# Substitutions in a minibinder against a bacterial cupin domain

The target was a bacterial cupin type-2 domain-containing protein. Its site was a largely hydrophobic face of β-strands, bordered by loops. All structures and binding effects described here were computed, and none was measured.

Target sequence: MSNLFTNLPNDLSNEVFTDLVTSHSVRIERIVSSGQSSPESGWYDQDENEWVLVLEGFGTIIFEDGTEKTLCKGDYLTIPAHQKHKVSKTDPDNLTIWLAVFY

Starting 65-residue binder: QFFLNPEGFVFDGFDEDDEDDLEKMIAMYIDQLDNGNYNDGVRERLMDQLIYYIERLIELQEAQQ

The predicted pose of the binder on its target:
């Protein structure tokens, strides 16, 4: 049985990334954050498009051009391949659960 | 294409026990959510369908292990 809200990690000292689906054409991850953000230096830059949804909490994604997008529960966006981005903030008081589809 | 009525849409020959078909369905719903101009109720139903197919794909991969 699959449920995106169960079997959450016990140790949240760092963000926890769980591969839910791995295939040659699609990868699906669940990310659980507890106030963490991406490292201050560096950017994520990947070959896949990434469709990301916030299931709980909130998070802010920043792009290399300075654009910021804050996503709350039910919000989503697609990050095209090679668009540099990182997470600048997640909810410091509650868990943030992300679902990411790389394709 | 994704310009048909999105509620309950499946493509011809869709097999929900086929991993490749589930992946195509997931991609189709993502495209509708990104490019469609729907009211909140329709968007919520599209999201529910997408989540359903993602969960179905997770189940299918788990059953193959």

The binder met the site with two helices. Each variant was built from and compared with the parent, the best design up to that point. Substitutions always refer to the binder.

## Helix 2 and the end of helix 1

Q61→L appeared highly detrimental to predicted binding. In the parent, Q61 packed against target V21 and hydrogen-bonded to the backbone of target T22. Leucine cannot make that side-chain bond, which may explain why no reliable complex emerged.

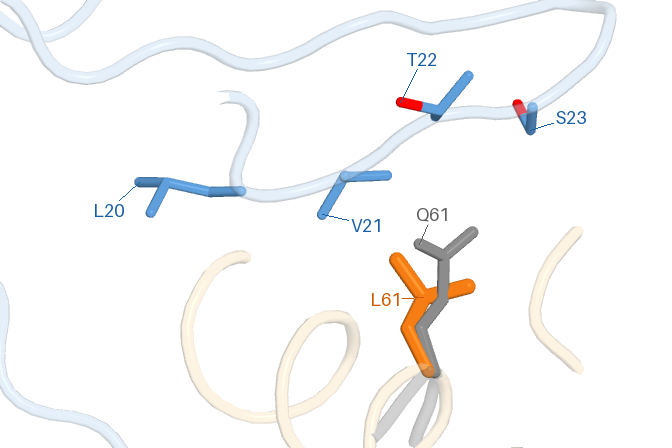
Q61→L overlaid on the parent pose near target V21 and T22, with the old side chain gray, the new one orange and target residues blue. In every panel, a dashed line is a polar contact in that particular model; the text goes by what most predictions agree on, which may be fewer bonds.

Within the binder, D34→Q + E55→L left predicted affinity about the same. Position 34 traded its hydrogen bond to target T78 for one to target Y103, while resting against T78. Position 55, previously marginal, packed on target L4. These rearrangements brought no evident net benefit, and the parent was retained.

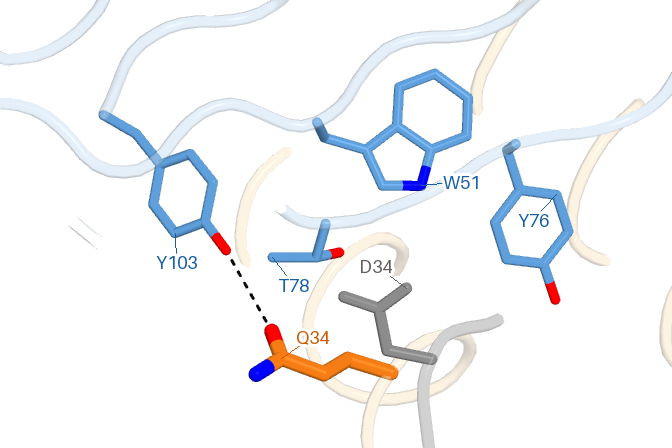
D34→Q beside target W51, Y76, T78 and Y103.

The I51→A + I58→F variant was predicted to bind far worse. Binder I51 had only grazed target L4, L53 and L99, whereas I58 lay against target L20 and V21. No dependable pose was found. Lost hydrophobic bulk at 51 or crowding by the ring at 58 could have been responsible.

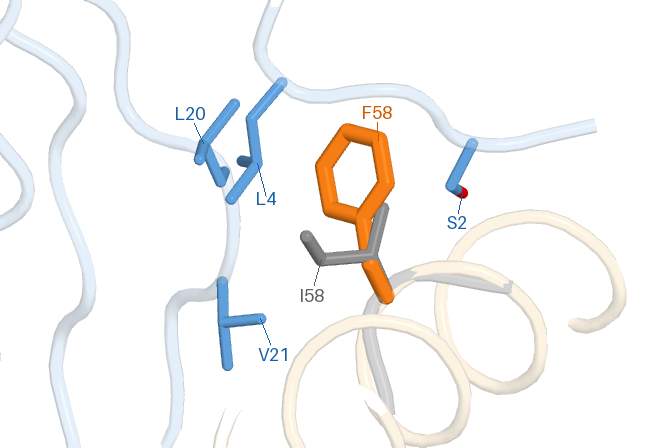
I58→F overlaid on the parent pose near target S2, L4, L20 and V21.

Swapping in M25→Q + Q61→L gave a much weaker predicted binder, with no credible placement on the target. Binder M25 had made no stable contact. Because Q61→L alone had the same effect, the contribution of M25→Q could not be judged.

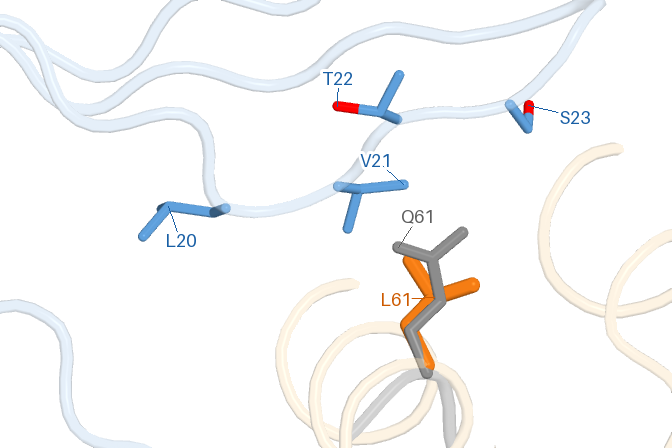
Q61→L overlaid on the parent pose near target L20, V21, T22 and S23.

L50→M + I51→N appeared strongly detrimental in the model, and the binder's position became uncertain. Binder L50 had rested on target W51. Methionine is more flexible than leucine, and asparagine would bring a polar amide near the target's leucines, but the two effects were not separated.

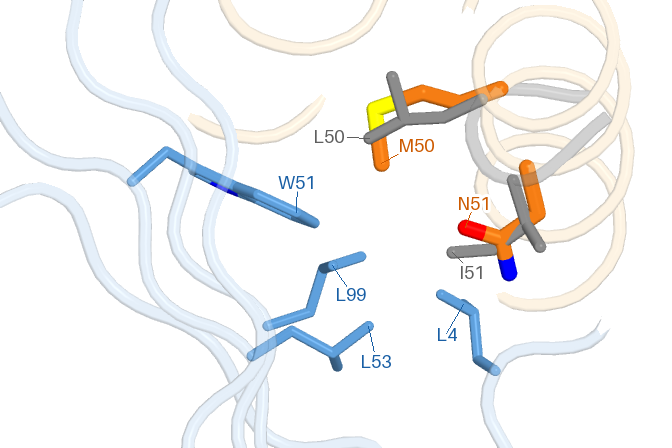
L50→M + I51→N overlaid on the parent pose near target L4, W51, L53 and L99.

Within the binder, I58→V + E59→F increased predicted affinity. The smaller V58 kept the packing on target L20 and V21 and added target M1, while binder E55 settled against target L4. Position 59 remained peripheral, only brushing target M1. The helix may have seated more closely, although neither substitution could be credited alone. This variant became the parent.

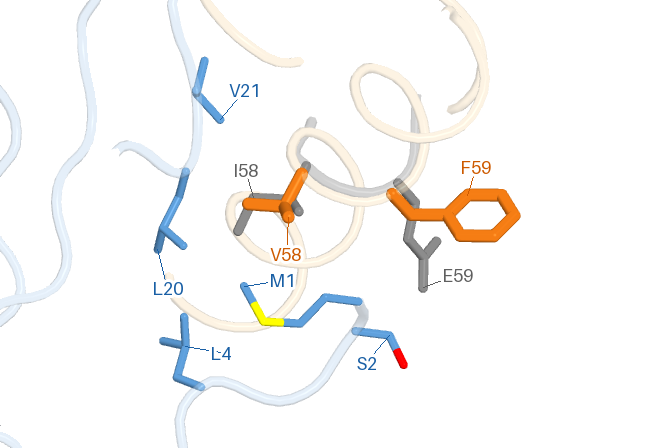
I58→V + E59→F beside target M1, S2, L4, L20 and V21.

The M47→L + I51→L variant was predicted to bind better. Position 47 kept target L53 and Y76 and exchanged G74 for W51. Position 51 shifted from target L4 to target L53 and L55. Both side chains stayed hydrophobic, suggesting that their shapes together suited the strand surface better. Both were carried forward.

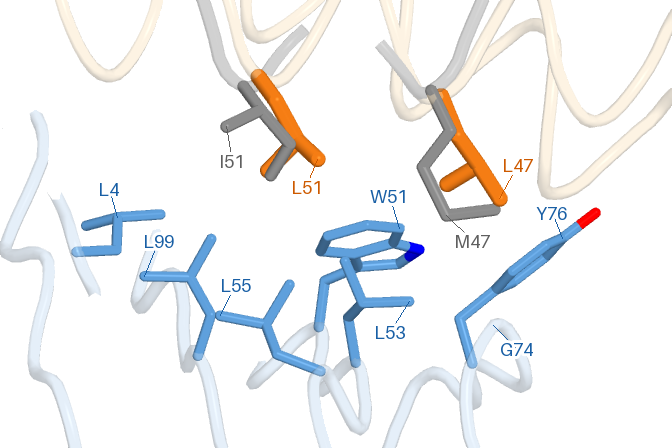
M47→L + I51→L beside target L4, W51, L53, L55, G74 and Y76.

## The aromatic patch and neighboring leucines

Swapping in I30→V + I54→T produced a far weaker predicted binder. V30 still touched target W51 and V101 but no longer reached Y103. T54 held target I28 but lost L99, and binder L51 lost target L53. New contacts, from binder I26 to target I28 and binder E55 to the target L4 backbone, did not compensate. Smaller side chains, one of them polar, plausibly left the center underpacked.

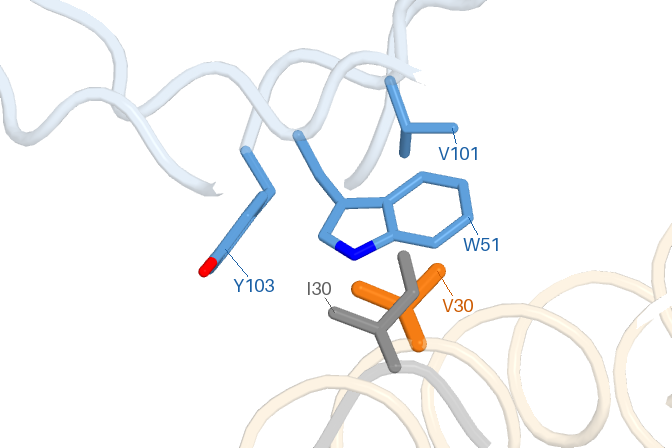
I30→V beside target W51, V101 and Y103.

I30→M appeared inconsequential for predicted binding. Like isoleucine, methionine spanned target W51, V101 and Y103, suggesting that reach and hydrophobicity mattered more here than branching. The parent kept I30.

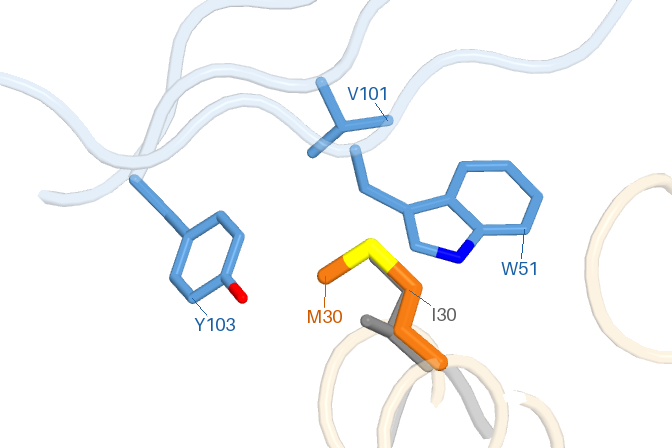
I30→M beside target W51, V101 and Y103.

Within the binder, L51→S sharply decreased predicted affinity. Leucine had packed against target L53 and L55, whereas serine made no lasting contact. Binder I30 also lost target Y103, and binder I54 lost target L99, although binder D34 gained a hydrogen bond to target W51. This isolated substitution implied that hydrophobic bulk at 51 supported the surrounding interface, consistent with the earlier alanine and asparagine variants.

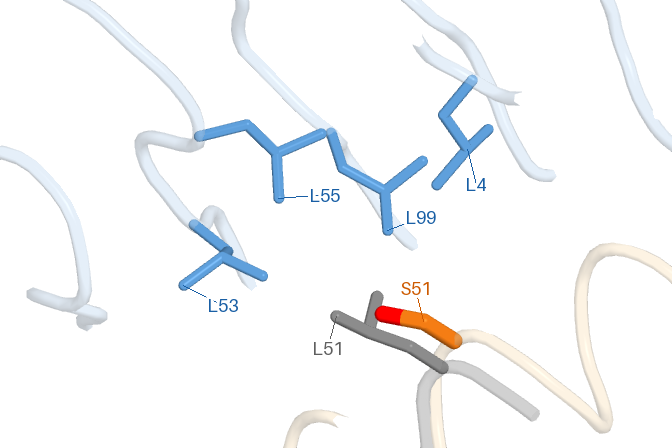
L51→S beside target L4, L53, L55 and L99.

The L33→M variant was computed to bind about as well as the parent. Methionine preserved the packing on target W51 and Y76 and the hydrogen bond from the binder backbone to Y76, as might be expected of a flexible side chain of similar size. L33 was retained.

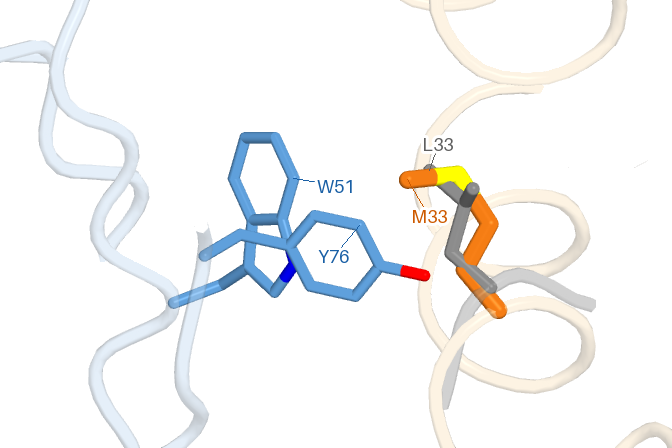
L33→M beside target W51 and Y76.

Swapping in L33→W left the binder much weaker in the prediction. Tryptophan still packed on target W51 and Y76, but a side-chain hydrogen bond to Y76 replaced the backbone one, and binder E55 lost target L4. The large indole may have displaced the binder, although these modest contact changes did not fully explain the decline.

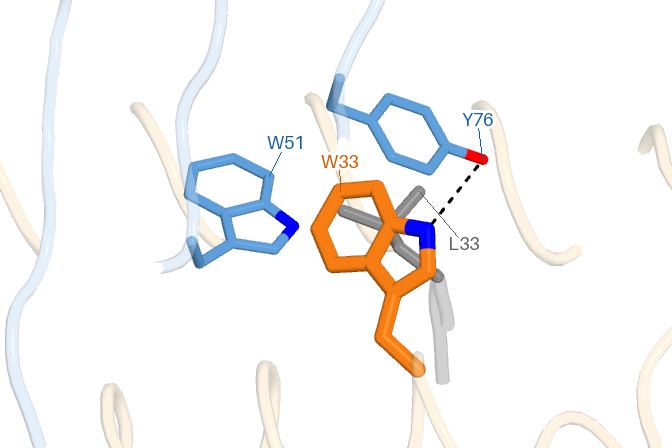
L33→W beside target W51 and Y76.

## Around target V21 and V26

L57→I appeared detrimental to modelled binding. Both residues packed on target V21, but binder L51 lost its contact with target L55. Isoleucine branches closer to the backbone and is less favorable in a helix, so it may have disturbed the seating of helix 2.

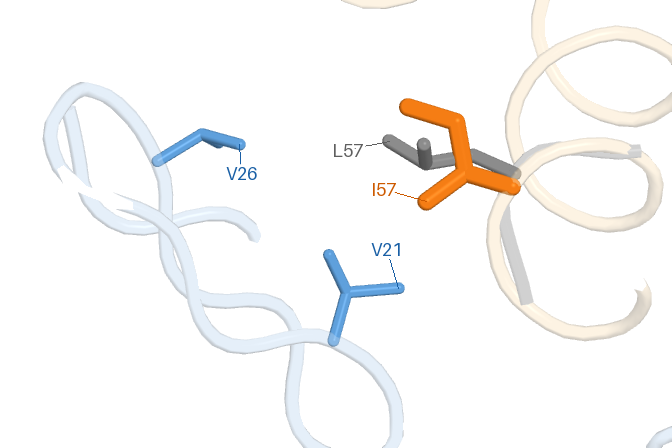
L57→I beside target V21 and V26.

Within the binder, A27→L raised predicted affinity. Alanine had no persistent contact, whereas leucine reached target V26 and Y103. The longer side chain probably covered unused hydrophobic surface next to binder I30. This variant became the parent.

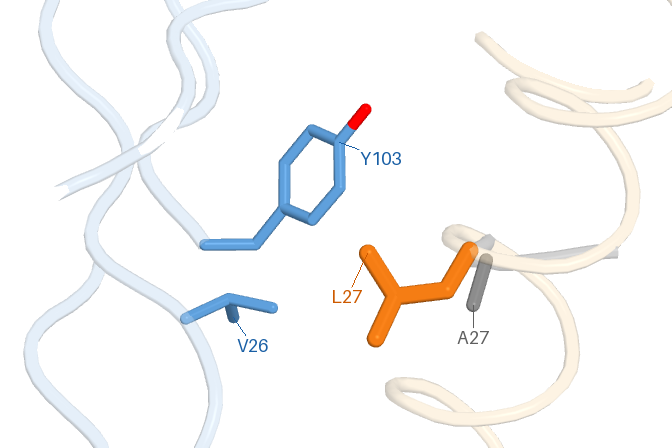
A27→L beside target V26 and Y103.

The L51→P + Q61→M variant was predicted to bind worse. Proline, which tends to disrupt helices, gave up target L53 and L55 and only skimmed target L4. M61 kept target V21 but lacked the hydrogen bond to T22. Binder E23 also lost its bond to target S25, and V58 its packing on target V21. Gains elsewhere, including hydrogen bonds to target W51 and the L4 backbone, were insufficient. Either substitution could have contributed.

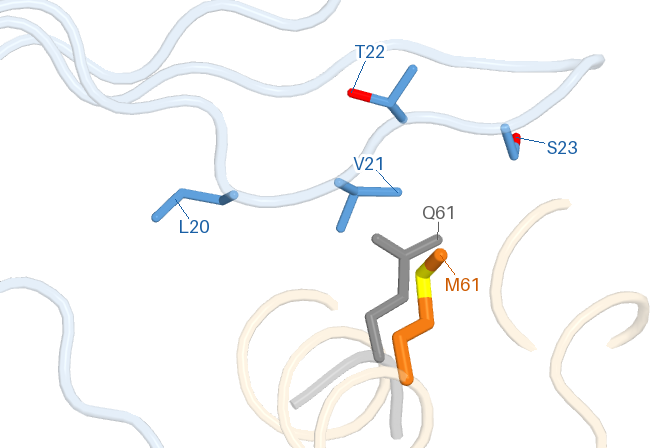
Q61→M beside target L20, V21, T22 and S23.

Swapping in Q61→Y gave a stronger predicted binder. Tyrosine kept the packing on target V21 and the hydrogen bond to the T22 backbone, and also lay against T22. Binder L47 gained target G74. Unlike leucine or methionine, tyrosine combines a broad packing surface with a hydrogen-bond donor, which probably suited this strand edge. The substitution was kept.

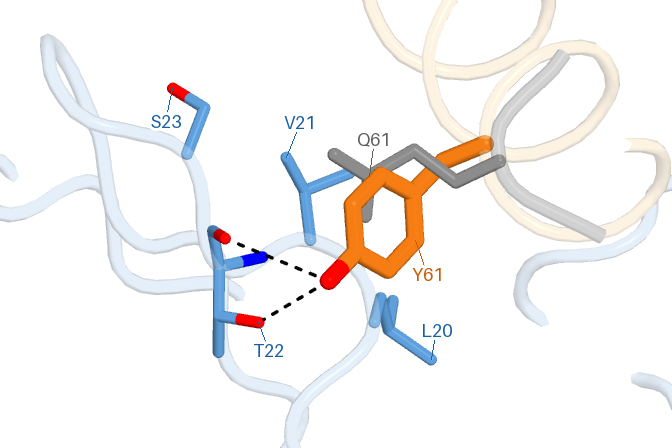
Q61→Y beside target L20, V21, T22 and S23.

## The interface as a whole

The best design carried A27→L + M47→L + I51→L + I58→V + E59→F + Q61→Y. It was predicted to bind far better than the starting design, with a confidently modelled interface.

Final sequence: QFFLNPEGFVFDGFDEDDEDDLEKMILMYIDQLDNGNYNDGVRERLLDQLLYYIERLVFLYEAQQ

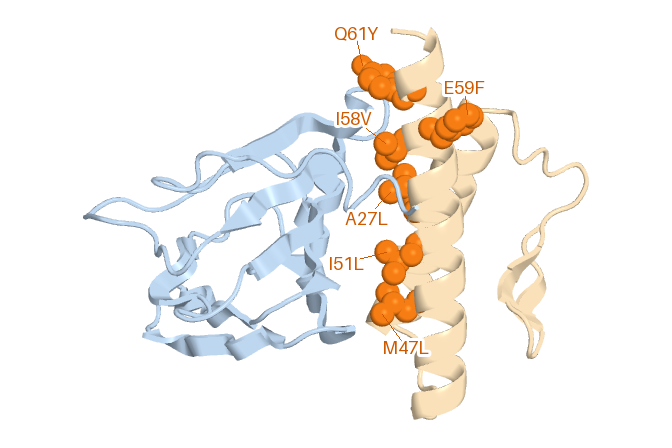
The final complex, with the target pale blue, the binder pale orange and side chains that differ from the start as orange spheres.

The predictions favored a continuous aliphatic surface across both binder helices. On helix 1, L27 covered target V26 and Y103, while I30 and L33 met the aromatic patch of target W51, Y76 and Y103. Methionine was tolerated at either 30 or 33. On helix 2, L47, L50, L51 and I54 covered target I28, W51, L53, L55 and L99, and L57 and V58 lay over target V21.

Hydrogen bonds bordered this core, from binder E23 to target S23 and S25, binder D34 to target T78, and binder E55 to target S2 and N3. Position 61 favored a side chain able both to pack and to donate a hydrogen bond to the target T22 backbone, with tyrosine the best tried.

The predictions argued against a small polar residue at binder position 51, tryptophan at 33, isoleucine at 57 and leucine at 61. Shortening 30 and 54, methionine at 50, phenylalanine at 58, and alanine or proline at 51 were also suspect, although each was tested only alongside another substitution.